# Nanobody substitutions against a bacterial methyltransferase

The target is a bacterial methylated-DNA--[protein]-cysteine S-methyltransferase.

Target sequence: MLGCITFIKNVKKNSFAERVRDAVRQIPRGETRSYREVARAIGHPGAARAVGTVMKNNHDLSVPCHRVIRANGEIGGFNRGGSEAKKKLLKLESAI

Starting nanobody binder, numbered sequentially along the chain: EVQLVESGGGLVQAGGSLRLSCVASGIITDDDLMAWYRQPPGNERDWVATIYQGATKYADSVKGRFTVSRDNAKNTLYLQMNSLEPEDTATYYCWDHGYDIWGQGTLVTVSS

Structure prediction before any mutation:
């Protein structure tokens, strides 16, 4: 059983979470993108909810998670103070 | 080399159910985004369902009828297909973002 938990470090495996974080970093201040637009930008249009999961779990301050909103314009959730804090940040950036 | 192997396809009457499996020869973790696609005869490959941790998403044409799930301990992705329609006839493919690989597919035929 130890072989089943071995640390196979040399097998290249893409991180979905890092791919999403990199794409979100590209959203300029003053702009927003939908979860679906982010999913499409990384080549996986069916991944919009997965993008939301990565944003909810994100603790890297370099990633502007507040700039990702719902396709219908609704602000959505935000892991740093909820939707009201997110809306305030977007207004400060003139994104809404 | 990591491989994905789909199984569980077959011939089923409209209104019936099938459960597809996709077994990976490599380790599947919570950071793996996985998906089901399908290719109807003579057509392009279409997205069906995606799973990442507890988040799932479905194409409109299958929403409410199909359920994607996975068991990381078994390195297996599942697709439960209920209320099957003739338009669901296709070869179903498993895809893994982490390894960027596709399975060879399993054929589902839904007869009227």
């Amino acid at each position: 059983m130890l072989g089943c938990i071995t640390f196979i470090k040399n097998v290249k495996k893409n991180s979905f979470a890092e791919r999403v974080r990199d794409a979100v970093r590209q959203i300029p201040r003053g702009e927003t993108r939908s979860y679906r637009e982010v999913a499409r930008a990384i080549g996986h249009p069916g991944a919009a909810r997965a993008v939301g999961t990565v944003m909810k779990n994100n603790h890297d301050l370099s990633v502007p998670c507040h700039r990702v909103i719902r396709a219908n314009g609704e602000i959505g959730g935000f892991n740093r103070g909820g939707s009201e804090a997110k809306k305030k940040l977007l207004k400060l950036e003139s994104a809404i | 080399e990591v491989q994905l192997v789909e199984s569980g396809g077959g011939l089923v009457q409209a209104g019936g159910s099938l459960r597809l499996s996709c077994v990976a020869s490599g380790i599947i973790t919570d950071d793996d985004l996985m998906a089901w696609y399908r290719q109807p005869p003579g057509n392009e490959r279409d997205w069906v369902a995606t799973i990442y941790q507890g988040a799932t998403k479905y194409a409109d044409s299958v929403k409410g009828r199909f359920t994607v799930s996975r068991d990381n301990a078994k390195n297996t992705l599942y697709l439960q297909m209920n209320s099957l329609e003739p338009e669901d006839t296709a070869t179903y493919y498993c895809w893994d973002h982490g390894y960027d690989i596709w399975g060879q597919g399993t054929l589902v035929t839904v007869s009227s």

All structures here are modeled, so every effect on binding is a prediction rather than a measurement.

## CDR1 and CDR2 around target Phe16 and Arg49

Trial 1 puts Asp32Trp and Leu33Pro into the binder's CDR1, and predicted affinity falls steeply. In the parent, the best design so far, Asp32 forms a salt bridge with target Lys13, and Leu33 rests against target Phe16 and Ala47. The variant has no reliable pose. Lost charge, added bulk or proline's constraint on the backbone could each be responsible.

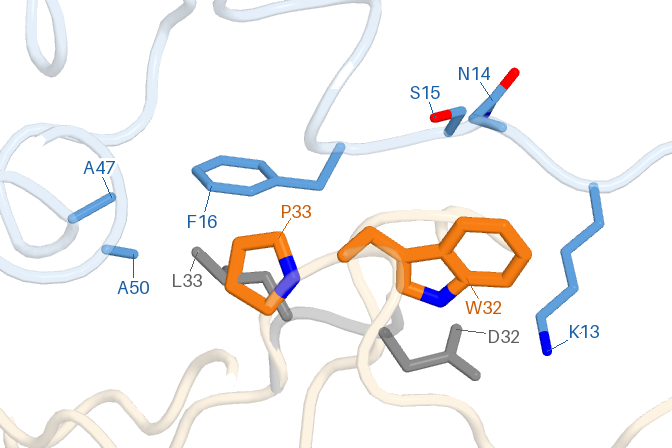
Asp32Trp and Leu33Pro overlaid on the parent's pose near target Lys13, Phe16 and Ala47, with old side chains gray, new ones orange and target residues blue. Only one of the repeated predictions is pictured each time, with dashes for its possible hydrogen bonds; only those that persist from model to model count as bonds in the text.

Trial 2, Tyr52Phe with Lys57Asp in CDR2, is predicted to bind better than the parent. Either ring lies against target Phe16, Ala50, Thr53 and Val54. Lys57 only leans on target Ala48, whereas Asp57 touches target Gly46, hydrogen-bonds to the backbone of Ala48 and Arg49, and forms a salt bridge with Arg49. An acid plausibly suits this positive neighborhood, though the pair cannot be separated here. Contacts also shift elsewhere, with binder Asp32 now pairing with target Lys12. This variant becomes the parent.

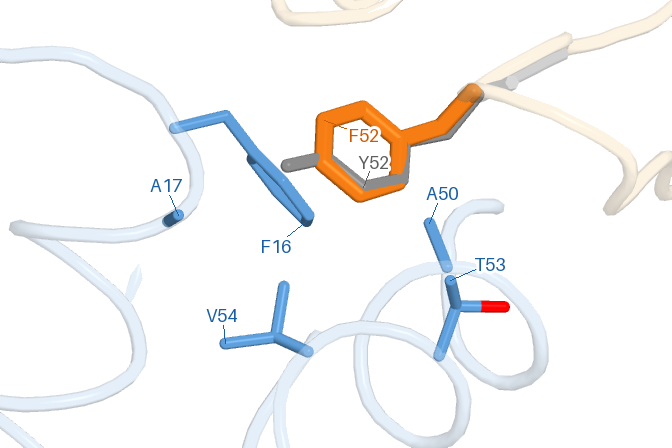
Tyr52Phe beside target Phe16, Ala50, Thr53 and Val54.

For trial 3's Asp57Tyr variant, modeled affinity declines sharply. No dependable pose remains. A bulky, neutral ring cannot reproduce the salt bridge to target Arg49 and probably fits poorly against the backbone that aspartate binds.

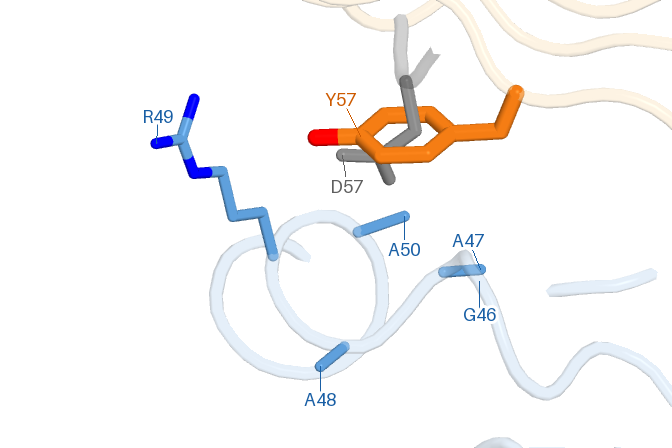
Asp57Tyr near target Gly46, Ala48 and Arg49.

Trial 4 sets Leu33Lys against the parent, and the prediction strongly favors the parent. Leucine covers target Phe16, while the lysine variant cannot be placed with confidence. Burying a charge against that ring is likely costly.

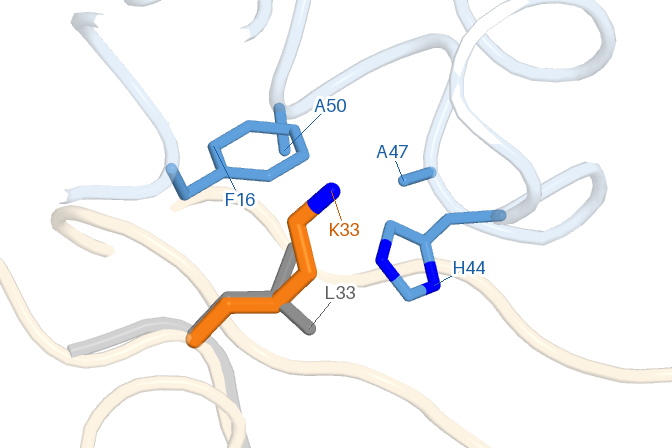
Leu33Lys overlaid on the parent's pose near target Phe16 and Ala47.

## CDR3 and the aromatic contact in CDR2

Under Gly98Asn in trial 5, predicted affinity rises. Gly98, in CDR3, offers just a backbone hydrogen bond to target Lys13. Asn98 keeps it, adds another to the backbone of target Asn14, and nestles against target Lys12, Asn14 and Ser15. Binder Ile27 also gains a backbone hydrogen bond to target Lys12. A small polar side chain seems to complement this polar loop, and Asn98 is carried forward.

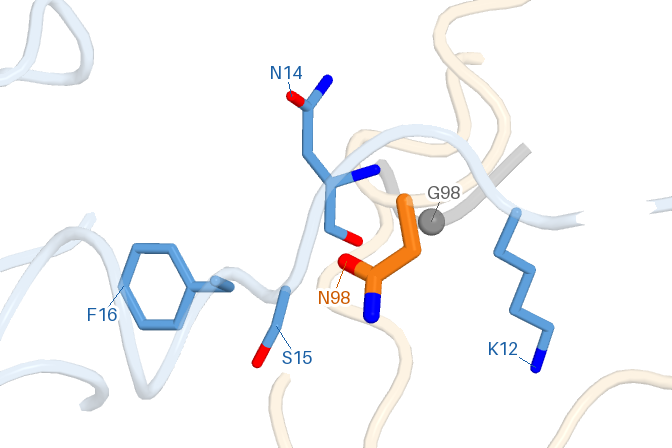
Gly98Asn beside target Lys12, Asn14 and Ser15.

Trial 6, Phe52Tyr with His97Gln, leaves the binder on par with the parent in predicted binding. The ring at 52 keeps its neighbors. His97 touches target Phe16, Arg19 and His44 and hydrogen-bonds to Arg19. Gln97 gives up Arg19 but bonds to the backbone of Phe16, perhaps an even trade. The parent stays.

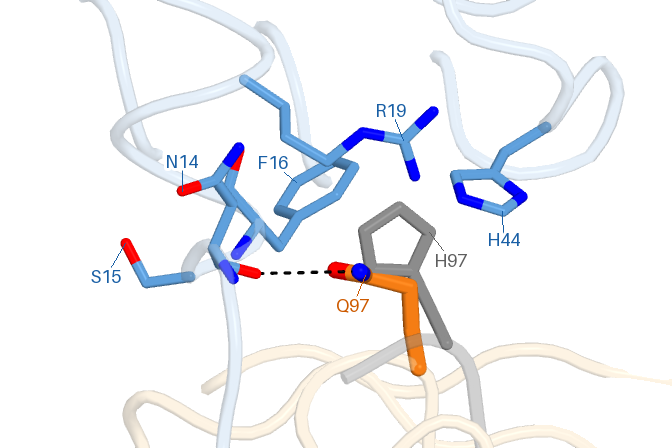
His97Gln near target Phe16, Arg19 and His44.

With Phe52Leu and Asn98Ser in trial 7, expected affinity drops heavily. The model finds no convincing pose. Leucine may cover the patch around target Phe16 less well than a flat ring, and serine may fill less of the loop at target Lys12, but either could cause the loss.

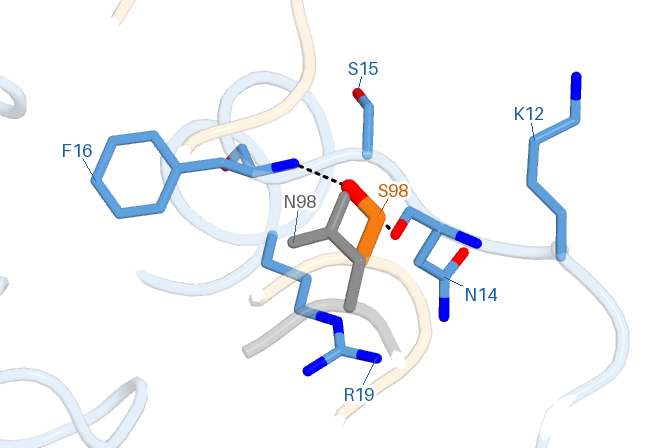
Asn98Ser near target Lys12, Asn14 and Ser15.

Trial 8 compares Asp32Ile and Phe52Glu with the parent, which wins the prediction by a wide margin. The variant's placement is uncertain. Isoleucine removes the charge that pairs with target Lys12, while glutamate brings a charge to the largely nonpolar patch around target Phe16, and both could hurt.

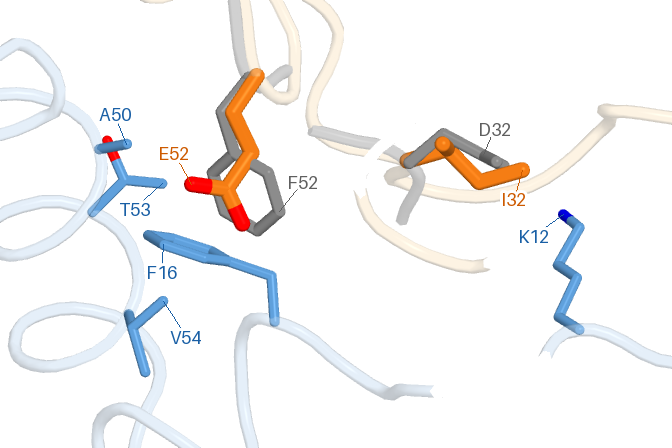
Asp32Ile and Phe52Glu overlaid on the parent's pose near target Lys12, Phe16 and Val54.

Under Phe52Tyr alone, in trial 9, predicted affinity hardly moves. Both rings meet target Phe16, Ala50, Thr53 and Val54, so the hydroxyl appears unimportant. This points to Lys57Asp as the source of the gain in trial 2. Phe52 is retained.

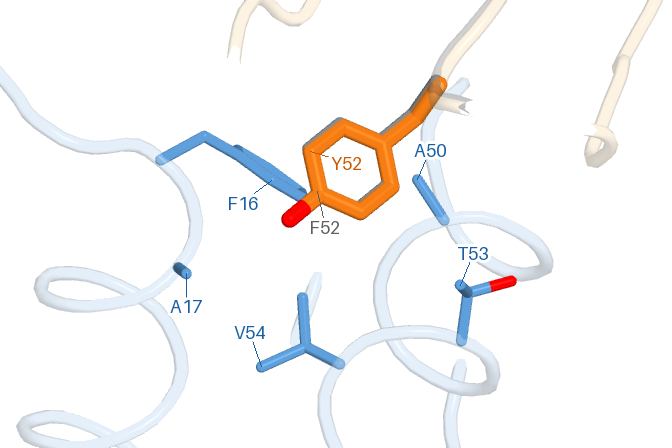
Phe52Tyr beside target Phe16, Ala50, Thr53 and Val54.

Trial 10, Asp32Ser with His97Leu, is predicted to bind less well than the parent. Ser32 loses the salt bridge to target Lys12 and finds no lasting partner. Leu97 keeps histidine's neighbors but cannot hydrogen-bond to target Arg19. Binder Ile27 and Gln53 lose hydrogen bonds too, and a new one from binder Thr56 to target Arg49 apparently does not compensate.

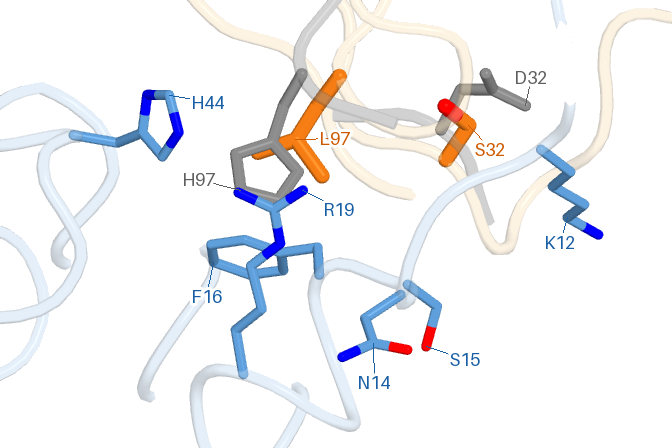
Asp32Ser and His97Leu near target Lys12, Phe16, Arg19 and His44.

## CDR2 along the target helix, with neighboring loops

For trial 11's variant, Ile27Phe with Asp57Tyr, modeled affinity declines steeply. The parent's Ile27 binds target Lys12 through a backbone hydrogen bond, and Asp57 pairs with target Arg49, but the variant has no trustworthy pose. Asp57Tyr did this alone, so we learn little about Phe27.

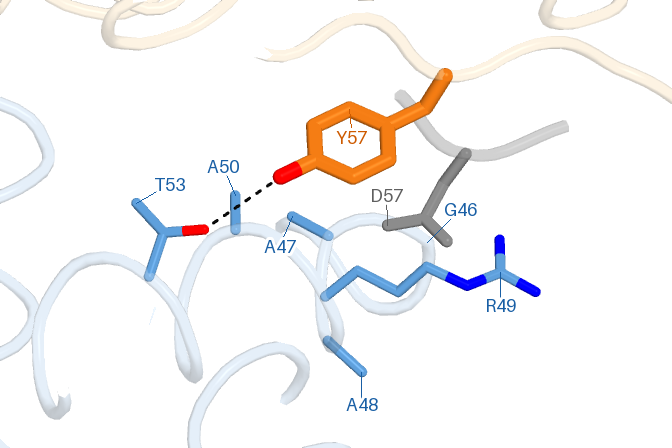
Asp57Tyr near target Gly46, Arg49 and Thr53.

Trial 12 weighs Thr50Leu and Phe52Trp against the parent, and the predicted advantage lies heavily with the parent. Thr50 hydrogen-bonds to the backbone of target Gly46 and touches target Ala47. Leucine lacks the hydroxyl, and tryptophan may crowd the patch that Phe52 covers. Either might explain why no credible pose emerges.

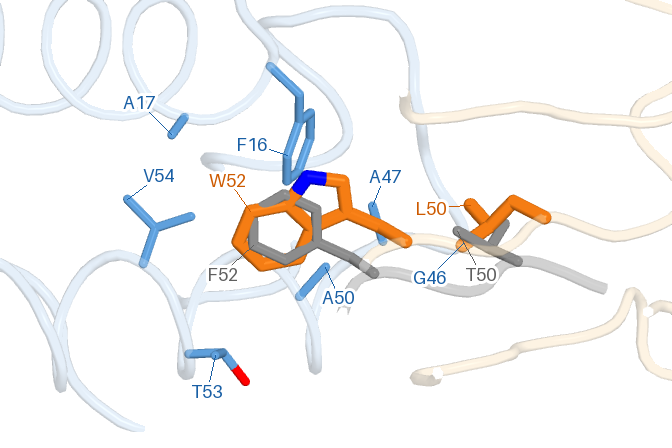
Thr50Leu and Phe52Trp near target Phe16, Gly46, Ala47 and Val54.

Under Gly54Asp and Asp57Glu in trial 13, predicted affinity moves upward. Binder position 54 makes no persistent contact before or after. The longer Glu57 forms its salt bridge with target Arg36 instead of Arg49, while touching target Gly46 and bonding to the backbone of Ala48 and Arg49. That reach is a plausible explanation, although Asp54 could contribute through its charge or the loop's shape. Both substitutions enter the parent.

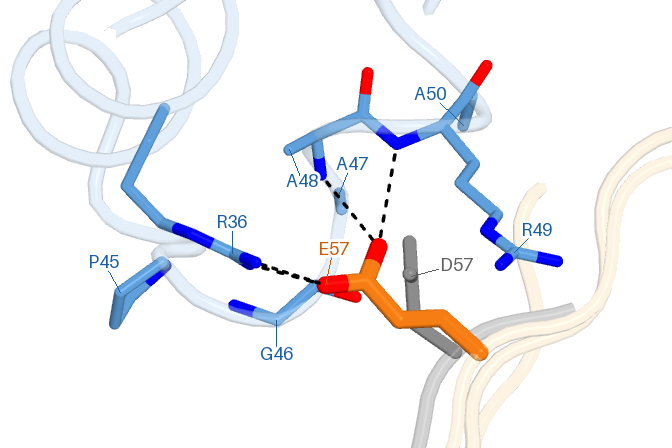
Asp57Glu near target Arg36, Gly46, Ala48 and Arg49.

Trial 14, Ala55Asp, makes the binder inferior to the parent in predicted binding. Ala55 sits against target Arg49, yet aspartate forms no salt bridge there and instead hydrogen-bonds to target Thr53. Binder Gln53 loses its contacts with target Thr53 and Asn57, suggesting a disturbed local fit. A nearby arginine does not guarantee that an acid helps.

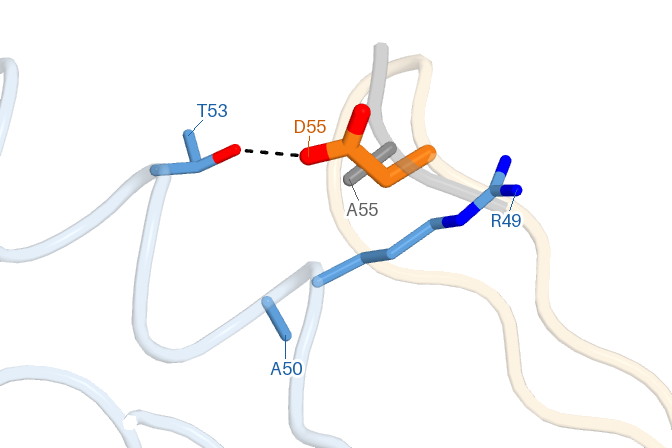
Ala55Asp near target Arg49 and Thr53.

With Ile27Glu and His97Gln in trial 15, expected affinity holds steady. Glu27 keeps the backbone hydrogen bond to target Lys12 without adding a salt bridge. Gln97 again trades target Arg19 for the backbone of target Phe16. Neither substitution is adopted.

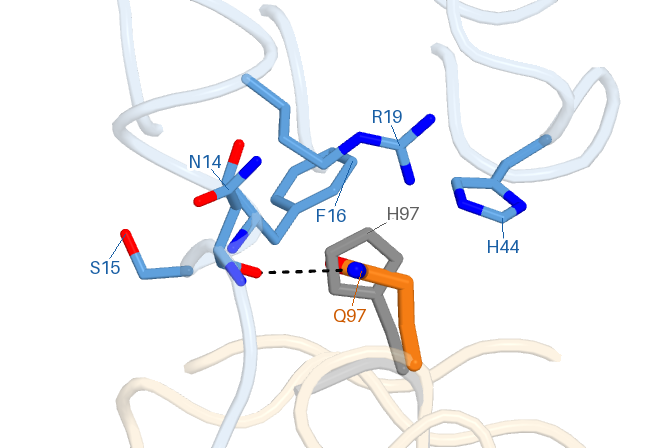
His97Gln beside target Phe16, Arg19 and His44.

Trial 16 pits Gln53Ile against the parent, and the prediction is roughly a tie. Isoleucine still touches target Thr53 but drops the hydrogen bond to target Asn57, and binder His97 stops packing against target Arg19. These contacts seem to contribute little on balance. Gln53 stays.

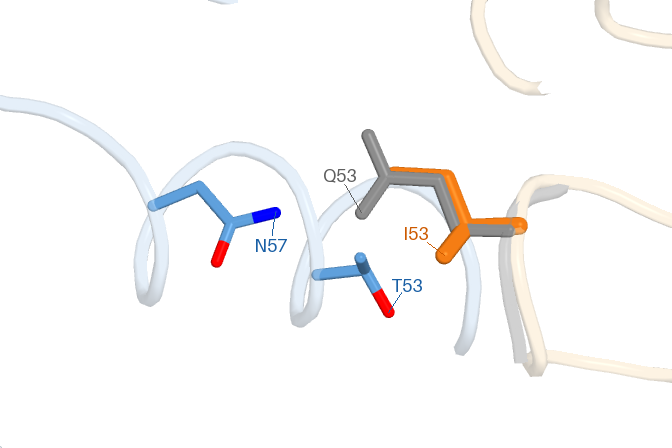
Gln53Ile near target Thr53 and Asn57.

Under Thr50His and Ala55Ser in trial 17, predicted affinity falls sharply. His50 preserves the bond to the backbone of target Gly46, and Ser55 remains against target Arg49 while adding a hydrogen bond to target Thr53. Farther away, binder Ile27 loses its bond to target Lys12, and His97 its packing against target Arg19. The contacts do not account for so large a drop.

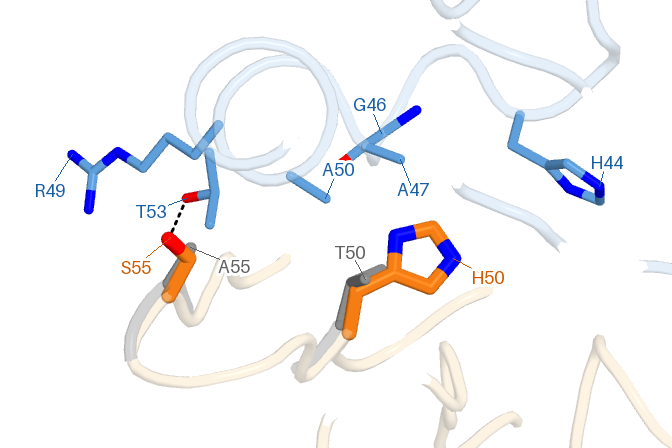
Thr50His and Ala55Ser near target Gly46, Ala47, Arg49 and Thr53.

## Around the target's lysine-rich loop

Trial 18, His97Gly with Asn98Gly, is predicted to bind more weakly than the parent. Gly97 abandons target Phe16, Arg19 and His44 and only grazes target Lys13. Gly98 keeps its backbone bond to Lys13 but no longer rests on target Lys12. Binder Leu33 picks up target His44 and Ala47, apparently too little to replace two side chains, and paired glycines may also loosen CDR3.

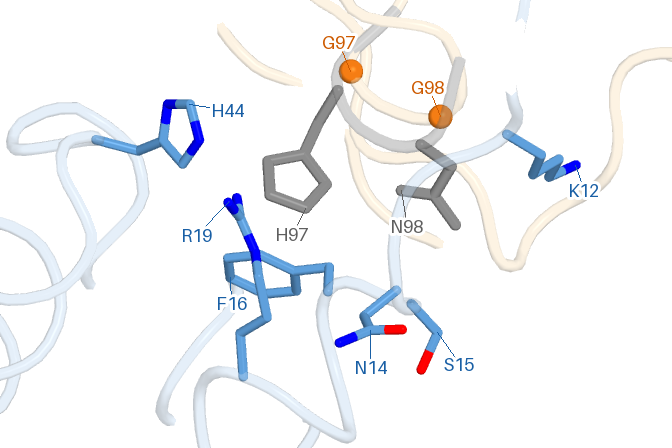
His97Gly and Asn98Gly near target Lys12, Phe16, Arg19 and His44.

For trial 19's variant, Asp32His with Thr56Ser, modeled affinity declines. Binder position 56 only brushes target Arg49 either way. His32 loses the salt bridge to target Lys12, and binder Ile27 and Asn98 let go of that lysine as well. The missing acid is the likelier cause, though it is never tested alone.

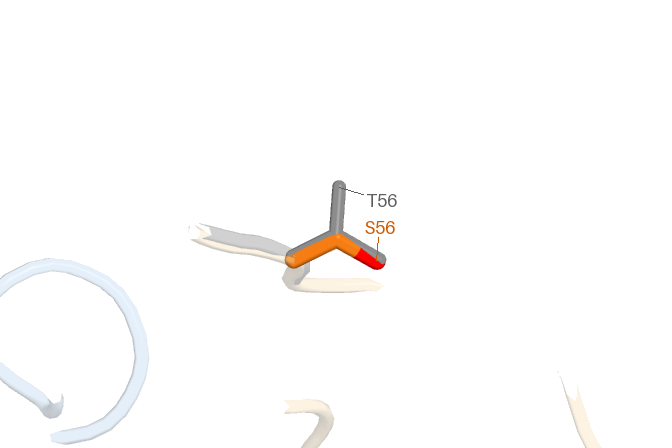
Asp32His and Thr56Ser, shown at position 56 with no target residue close enough to draw.

## The interface as a whole

The best design comes from trial 13 and carries Tyr52Phe, Gly54Asp, Lys57Glu and Gly98Asn. It has a confidently modeled interface and is predicted to bind far better than the start.

Final sequence: EVQLVESGGGLVQAGGSLRLSCVASGIITDDDLMAWYRQPPGNERDWVATIFQDATEYADSVKGRFTVSRDNAKNTLYLQMNSLEPEDTATYYCWDHNYDIWGQGTLVTVSS

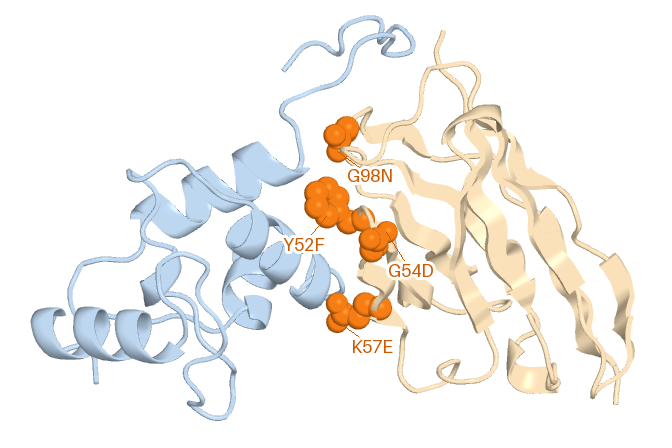
The final complex, with the target pale blue, the binder pale orange and side chains that differ from the start as orange spheres.

The predictions favor a nonpolar center with well-placed acids on either side. Binder Leu33 and either phenylalanine or tyrosine at 52 cover target Phe16 and its surroundings. Binder position 57 wants an acid that meets target Arg49 or Arg36, with glutamate in the best design. Asp32 appears worth keeping for target Lys12, since every variant lacking it fares worse, though always with a second substitution.

In the binder's CDR3, the models prefer asparagine to glycine at 98 and accept histidine or glutamine at 97. Binder Thr50 and Ala55 are best left small, on partly indirect evidence, while positions 27 and 53 tolerate the glutamate and isoleucine tried there, respectively. The clearest things to avoid are lysine at 33, tyrosine at 57 and aspartate at 55. Added negative charge seems to help only where it fits the local geometry.